The target is a cupin type-2 domain-containing protein, a member of a family built around a small β-barrel. The site addressed by this antibody Fv combines a patch of β-strands with neighbouring loops.

Target sequence: MTEPKIFAHAGQGAWTLTPDGNRRRVLLSTDELMMVEFGFDKGGVGALHSHPHVQASYVAEGRFEVTIDGRTEIVETGGSFIVPSGLVHGVKALEAGRLVDSFTPHRADFLA

Starting Fv: VH: EVQLVQSGAEVKKPGESLKISCKGSGYTFTDGFIGWVRQMPGKGLEWMGIIDPLLLYARYSPSFQGQVTISADKSITTAYLQWSSLKASDTAMYYCARDKTFDEMYAYDLWGQGTLVTVSS VL: DIVMTQTPLSSPVTLGQPASISCRSSQSLHLISDRIPLSWLQQRPGQPPRLLIYEVSNRFSGVPDRFSGSGAGTDFTLKISRVEAEDVGVYYCMQSLATPHTFGGGTKVEIK

Predicted starting complex, target first:
Amino acid sequence: MTEPKIFAHAGQGAWTLTPDGNRRRVLLSTDELMMVEFGFDKGGVGALHSHPHVQASYVAEGRFEVTIDGRTEIVETGGSFIVPSGLVHGVKALEAGRLVDSFTPHRADFLA
Amino acid sequence: EVQLVQSGAEVKKPGESLKISCKGSGYTFTDGFIGWVRQMPGKGLEWMGIIDPLLLYARYSPSFQGQVTISADKSITTAYLQWSSLKASDTAMYYCARDKTFDEMYAYDLWGQGTLVTVSS
Amino acid sequence: DIVMTQTPLSSPVTLGQPASISCRSSQSLHLISDRIPLSWLQQRPGQPPRLLIYEVSNRFSGVPDRFSGSGAGTDFTLKISRVEAEDVGVYYCMQSLATPHTFGGGTKVEIK
């Protein structure tokens, strides 16, 4: 078994283009928890979707219109939101921005 | 061969317990949520709740919260709907259905054959 | 809860003639992206429901092209261009944007 990476420094990792036209990179992952950075240009949309993973999100930079389970709120730099398992959710970047998302358990689909 | 197969019809008396099952096969069970839908005789469809097959967390319609228990056993790819004490008004057809996630489709795309539950004094 | 209202309740149709079913939601299903989680189901007599249309207008696999869906916001329509005998049954719209997921009251299509 390979030891998991436990430190990620600023600027490390290659960006992956998402199907929605945004960018992501996995910062750190164990089986139990994954941290992922998403990058958005102004007007970028993370389309509505759902997954079993619980997602906690932190707005590292920007302003996001966040929809969770049919409710929409604006969350700005330094704000956070959490998506319990299975709720339909999505985001729209009102400004160029970055989200740091944590998933439990890890998003195995992001590790290809 | 992707399918949801439900347990057979039940005839029960008021006050009895019941657990009906929904077995998924031909797909990766954790790739879709399992919802339960009630159809009373001659009536429309009512969403009862849904279970996350990965974390086994269930959500309920307010109308059914506290009335039923939704559970799953992912080792045998089976979801359950359970009553601790049946009422005559629980007489209905009960369907399980897969709510597909991650597949670019937001829909209940796979339905079980239904389980008829008859509760009579 | 998002209330889904269908009209008509019953639609008797002559074979080969069109049918049109309306579904109205109590709040917009078009929030962040162009993906609108509005589905149409068919329930033939004595059978379980089956998916016809997902995300407003996409025909599910094996669904004949005489079925089409359209709409936006709160107003959605299912059309059958030429009704056949096998189309007899009850049709439901359904939203899966917010829990509880909810169905319309159903529209019975029958041959007169």

All structures and outcomes here came from computed predictions, and no affinity was measured. Residues are numbered sequentially along each chain. Each variant was built on the baseline, the best design up to that point.

## Variant 1: light-chain Ser33Trp

Light-chain Ser33 rested against target Ala47. Should the binder carry Ser33Trp, the prediction ran, its affinity would fall. No reliable pose emerged, perhaps because the site could not easily accommodate an indole. Serine stayed.

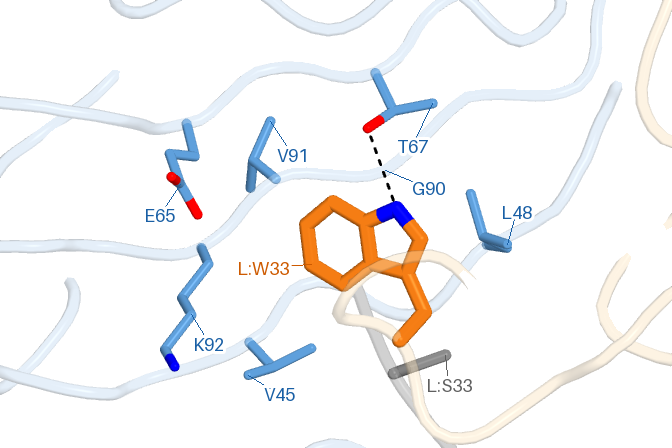
Light-chain Ser33Trp near target Leu48, Glu65 and Thr67, with the old side chain gray, the new one orange and target residues blue. In every panel, a dashed line is a polar contact in that particular model; some don't hold up in repeat predictions, and the text doesn't count them.

## Variant 2: heavy-chain Leu54Trp

Heavy-chain Leu54 lay against target Pro52, His53 and Pro105. The Leu54Trp variant's predicted affinity was lower than the baseline's. Its placement was uncertain, so crowding by the larger ring was only a possible cause. Leucine was kept.

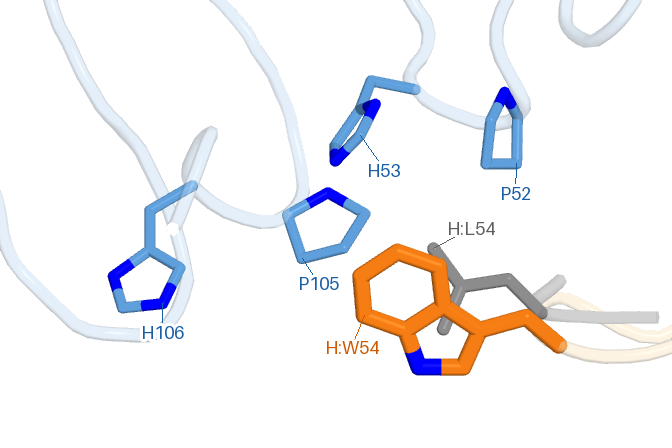
Heavy-chain Leu54Trp near target Pro52, His53 and Pro105.

## Variant 3: heavy-chain Asp52Ser + light-chain Ile32His

Heavy-chain Asp52 touched target Pro52 and hydrogen-bonded to target Ser85, while light-chain Ile32 covered target Thr67, Gly90 and Val91. The pair of replacements appeared beneficial to modelled binding, and both entered the baseline.

The serine made little contact. The histidine kept isoleucine's partners, reached target Lys92, and hydrogen-bonded to target Thr67 and the Val91 backbone. A polar ring plausibly suited this partly polar strand surface, although neither replacement was tested alone.

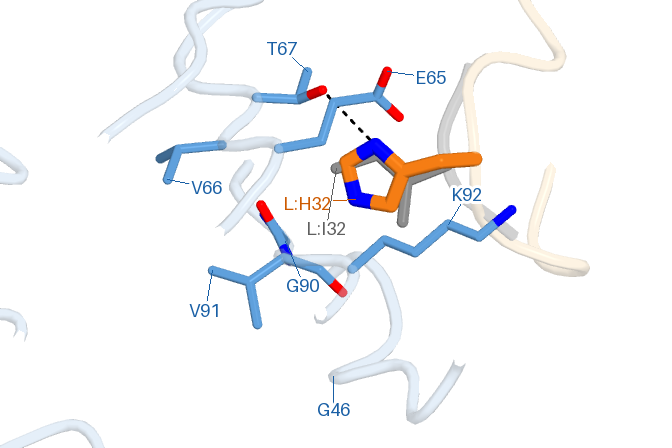
Light-chain Ile32His near target Thr67, Val91 and Lys92.

## Variant 4: heavy-chain Arg59Asn + Thr101Tyr

Heavy-chain Arg59 hydrogen-bonded to the target's Ser85 backbone and touched its Leu87; heavy-chain Thr101 grazed target Ser50 and His51. The sequence containing both replacements was predicted to bind far more loosely and was dropped. It gave no dependable pose. Losing arginine's reach, adding tyrosine's bulk, or both could have been responsible.

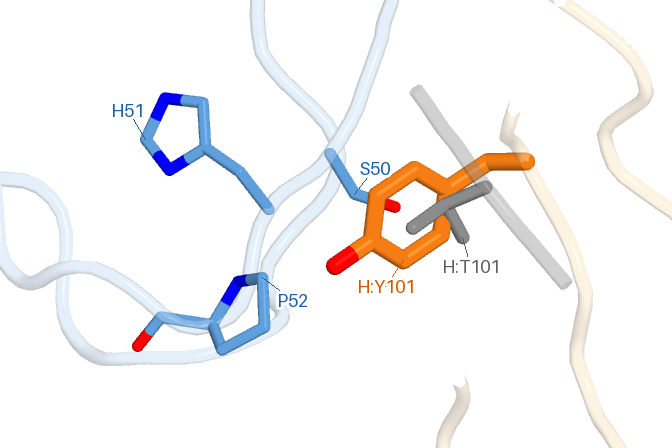
Heavy-chain Thr101Tyr, laid onto the earlier design's pose, near target Ser50, His51 and Pro52.

## Variant 5: heavy-chain Phe33Met

Heavy-chain Phe33 contacted target His51, Pro52 and Gly86. With Phe33Met applied, predicted binding was roughly maintained, and the baseline stood. Methionine still reached target Pro52 and Gly86, suggesting that an aromatic ring was dispensable here.

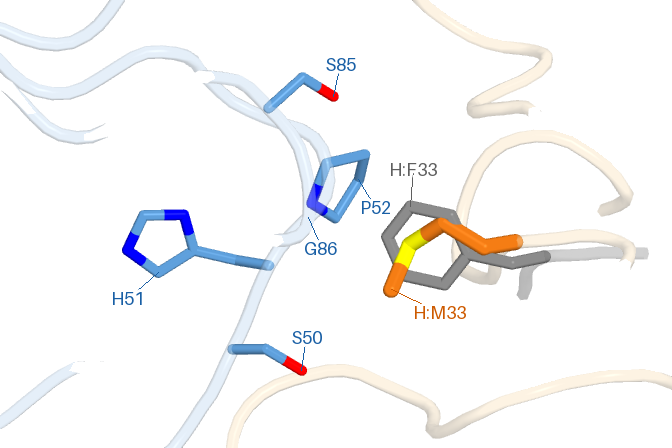
Heavy-chain Phe33Met near target His51, Pro52 and Gly86.

## Variant 6: light-chain Leu31Pro

Light-chain Leu31 leaned on target Thr67. Against the baseline, Leu31Pro came out stronger in predicted binding and was carried forward.

Proline kept that contact and added target Leu48, which light-chain Leu97 now also touched. Because proline restricts the backbone, it may have held CDR-L1 in a favorable shape, despite a few contacts lost elsewhere.

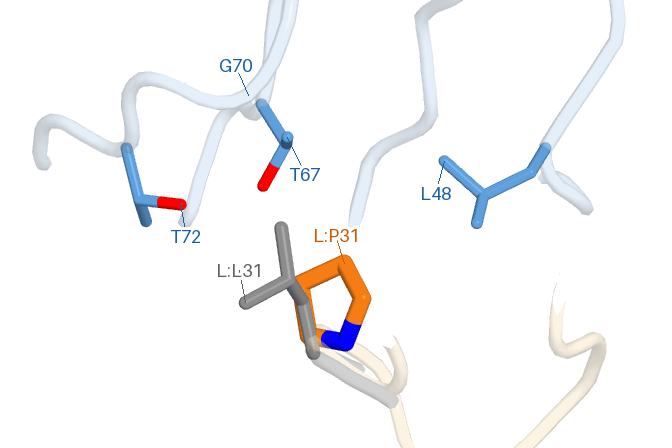
Light-chain Leu31Pro near target Leu48 and Thr67.

## Variant 7: light-chain His32Tyr

Light-chain His32 now hydrogen-bonded to target Glu65, Thr67 and the Gly90 backbone. Should the binder carry His32Tyr, its affinity was expected to fall, so histidine stayed. Tyrosine preserved most of the packing and the backbone bond but lost the bonds to target Glu65 and Thr67. Histidine's ring nitrogens were probably better placed for those partners.

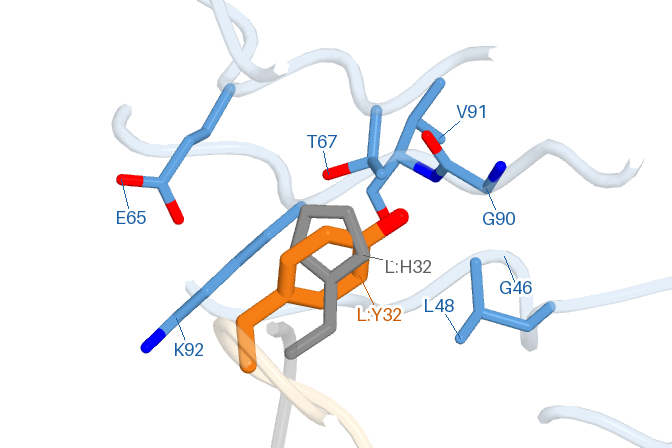
Light-chain His32Tyr near target Glu65, Thr67 and Gly90.

## Variant 8: heavy-chain Tyr106Ala + light-chain Arg35Leu

Heavy-chain Tyr106 had no consistent target contact in this baseline, whereas light-chain Arg35 hydrogen-bonded to the target's Leu48 backbone. This variant's computed affinity was lower, and it was set aside.

Alanine likewise had no lasting partner, and leucine merely touched target Ala47. Leucine's side chain cannot donate a hydrogen bond, a plausible but unisolated cause of the decline.

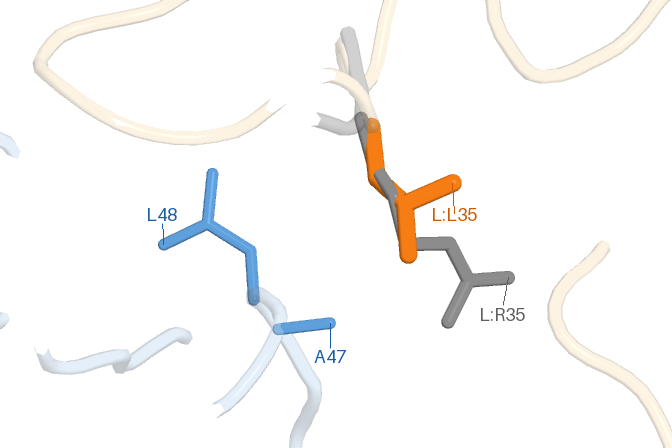
Light-chain Arg35Leu near target Ala47 and Leu48.

## Variant 9: light-chain His32Thr + Arg35Tyr + Leu97Thr

Light-chain His32 bonded to target Glu65 and Thr67, light-chain Arg35 bonded to target Leu48, and light-chain Leu97 touched target Leu48 and Gly70. The combination appeared highly detrimental to predicted binding and was discarded. No trustworthy pose remained, possibly because several neighbouring anchors changed together.

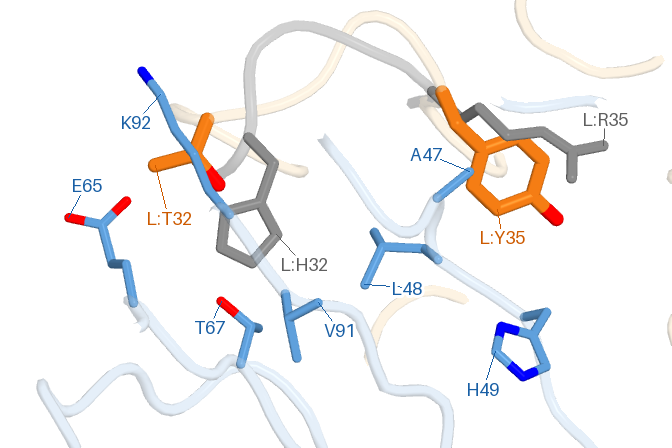
Light-chain His32Thr + Arg35Tyr near target Leu48, Glu65 and Thr67.

## Variant 10: heavy-chain Thr101Met

Heavy-chain Thr101 only brushed target Ser50. The sequence containing Thr101Met was modelled to bind with about unchanged tightness, leaving the baseline in place. The longer side chain reached target His51 and Pro52, but this extra packing was apparently insufficient by itself.

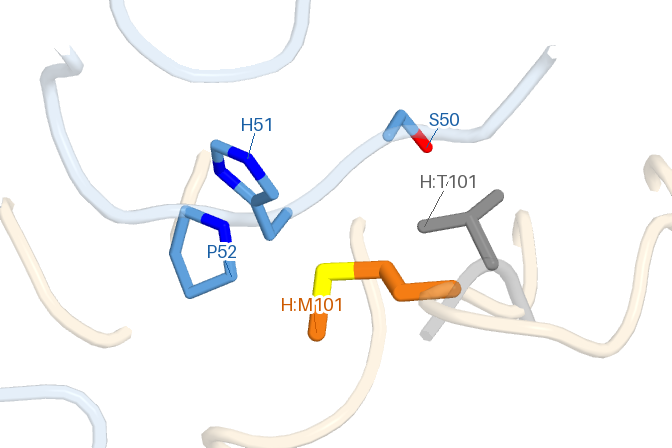
Heavy-chain Thr101Met near target Ser50, His51 and Pro52.

## Variant 11: heavy-chain Asp103Gly + light-chain His32Ile + Ser96Glu

Heavy-chain Asp103 sat near the similarly charged target Asp109, light-chain His32 bonded to target Glu65 and Thr67, and light-chain Ser96 grazed target Val88. With these replacements applied, predicted binding was reduced, and none was kept.

Glycine removed the close pairing of negative charges, and glutamate remained peripheral. Isoleucine retained some packing but none of histidine's hydrogen bonds, a loss that probably outweighed any electrostatic relief.

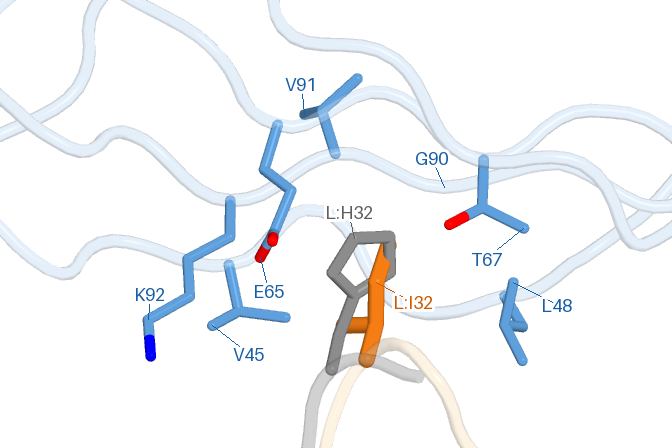
Light-chain His32Ile near target Glu65, Thr67 and Val91.

## Variant 12: heavy-chain Tyr106Thr

Heavy-chain Tyr106 still lacked a persistent target partner. Against the baseline, Tyr106Thr was about equivalent in predicted binding and was not adopted. Threonine found no partner either, which likely explained the tolerance.

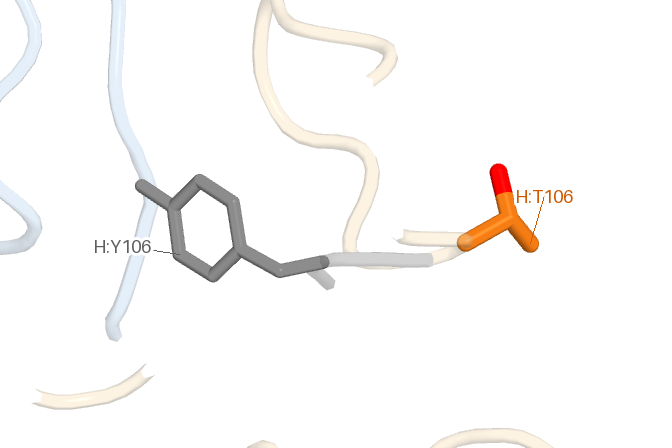
Heavy-chain Tyr106Thr, with the old binder laid onto the new pose and no target residue close enough to draw.

## Variant 13: heavy-chain Met105Leu + light-chain Ser96Tyr

Heavy-chain Met105 skimmed target Leu48, and light-chain Ser96 skimmed target Val88. Should the binder carry both replacements, its affinity was expected to hold about steady, so the baseline remained. Both new side chains made only marginal contact, suggesting that little depended on them in this setting.

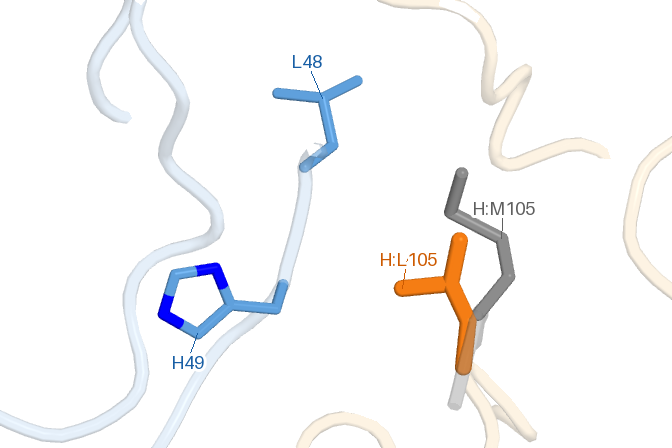
Heavy-chain Met105Leu near target Leu48 and His49.

## Variant 14: heavy-chain Leu54Phe + light-chain Ala98Gly + Thr99Phe

Heavy-chain Leu54 touched target Pro52, and light-chain Ala98 grazed target Asp69 and Gly70. Light-chain Thr99 hydrogen-bonded to target Asp69 through both backbone and side chain. The variant's predicted affinity was lower than the baseline's, and it was dropped.

Heavy-chain Phe54 added target His53 and Pro105, while the glycine stayed marginal. Light-chain Phe99 reached target Gly86 and Leu87 but kept only the backbone bond. The added packing may not have repaid the missing hydroxyl or a more flexible loop.

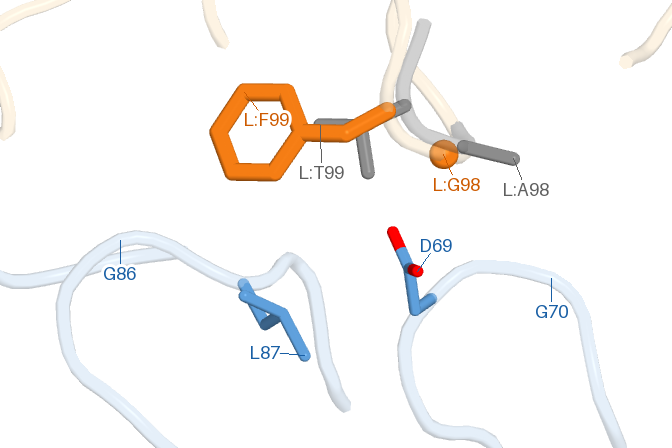
Light-chain Ala98Gly + Thr99Phe near target Asp69, Gly86 and Leu87.

## Variant 15: heavy-chain Tyr57His + light-chain Pro31Ile + His32Arg

Heavy-chain Tyr57 had no stable target contact, light-chain Pro31 touched target Leu48 and Thr67, and light-chain His32 bonded to target Glu65 and Thr67. The sequence containing these replacements was predicted to bind far more loosely and was rejected. Its pose was unresolved, but losing proline's rigidity and histidine's geometry together may have unsettled CDR-L1.

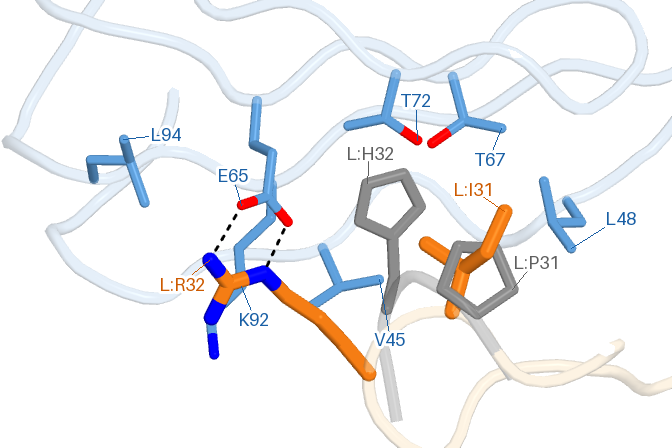
Light-chain Pro31Ile + His32Arg near target Leu48, Glu65 and Thr67.

## Variant 16: heavy-chain Phe33Gln + Thr101Met + light-chain Pro37Leu

Heavy-chain Phe33 contacted target His51, Pro52 and Gly86; heavy-chain Thr101 and light-chain Pro37 scarcely reached target Ser50 and Leu48, respectively. The combination appeared beneficial to predicted binding and became the baseline.

Glutamine hydrogen-bonded to the target's Gly86 backbone, methionine covered target Ser50, His51 and Pro52, and leucine met target Val88. Since Thr101Met alone had been neutral, the gain seemingly required at least one companion. Methionine may have taken over phenylalanine's packing while glutamine supplied a polar contact.

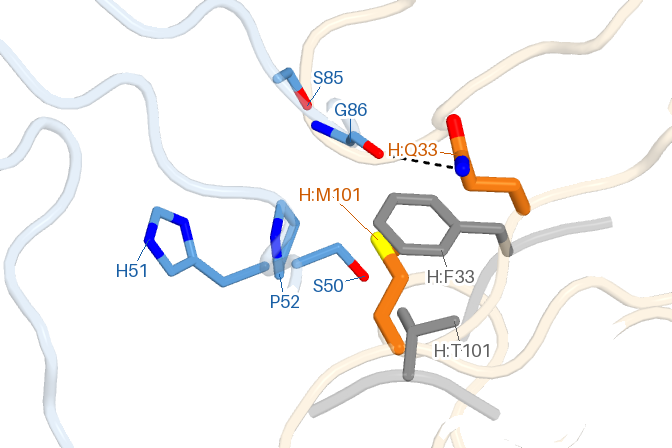
Heavy-chain Phe33Gln + Thr101Met near target Ser50, His51, Pro52 and Gly86.

## Variant 17: heavy-chain Ser52Tyr + light-chain Pro31Asn + His32Tyr

Heavy-chain Ser52 now hydrogen-bonded to target Ser85, light-chain Pro31 touched target Leu48 and Thr67, and light-chain His32 bonded to target Glu65 and Thr67. With these replacements applied, predicted binding was greatly reduced, and the baseline stood.

Heavy-chain Tyr52 lost serine's bond, and heavy-chain Gln33 let go of target Gly86. The asparagine touched only target Leu48. Light-chain Tyr32 packed broadly but bonded only to the target's backbone. Larger rings apparently could not make up for the lost polar contacts, though the individual effects were not separated.

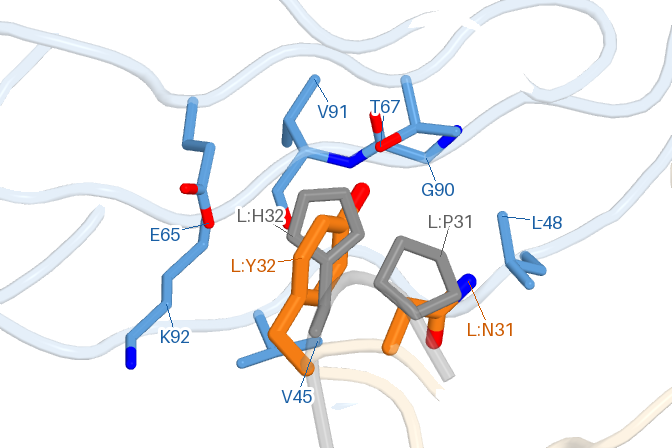
Light-chain Pro31Asn + His32Tyr near target Leu48, Glu65 and Thr67.

## The final design and the target's preferences

Variant 16 was best overall, with predicted binding far better than the starting design's. It carried heavy-chain Phe33Gln + Asp52Ser + Thr101Met and light-chain Leu31Pro + Ile32His + Pro37Leu.

Final Fv: VH: EVQLVQSGAEVKKPGESLKISCKGSGYTFTDGQIGWVRQMPGKGLEWMGIISPLLLYARYSPSFQGQVTISADKSITTAYLQWSSLKASDTAMYYCARDKMFDEMYAYDLWGQGTLVTVSS VL: DIVMTQTPLSSPVTLGQPASISCRSSQSLHPHSDRILLSWLQQRPGQPPRLLIYEVSNRFSGVPDRFSGSGAGTDFTLKISRVEAEDVGVYYCMQSLATPHTFGGGTKVEIK

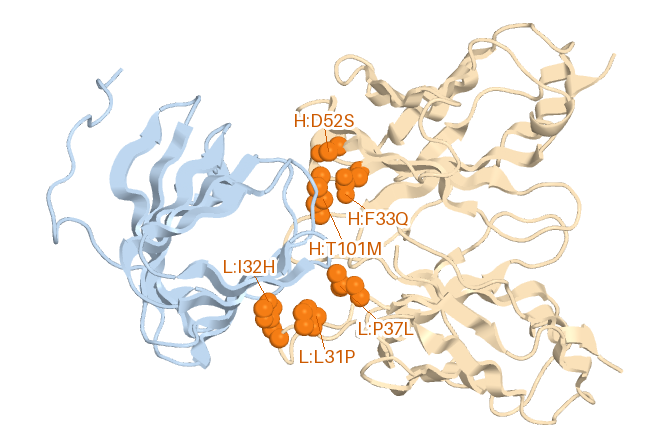
The final complex, with the target pale blue, the binder pale orange and side chains differing from the start as orange spheres.

The predictions favored well-placed hydrogen bonds surrounded by close packing. The clearest preference was for light-chain His32 facing target Glu65 and Thr67, with rigid light-chain Pro31 beside it. Combined replacements gave less direct support to hydrogen-bond donors at light-chain Arg35 and Thr99, facing the target's Leu48 backbone and Asp69. Light-chain Leu37 and Leu97 supplied nonpolar contacts.

The favored design covered the target's Ser50–His53 loop with hydrophobic heavy-chain Leu54, Met101 and Phe102, and met target Gly86 and Ser85 with polar heavy-chain Gln33 and Ser52. The predictions disfavored tryptophan at light-chain position 33 or heavy-chain position 54, and every variant that gave up light-chain His32, even when a larger ring touched more of the target.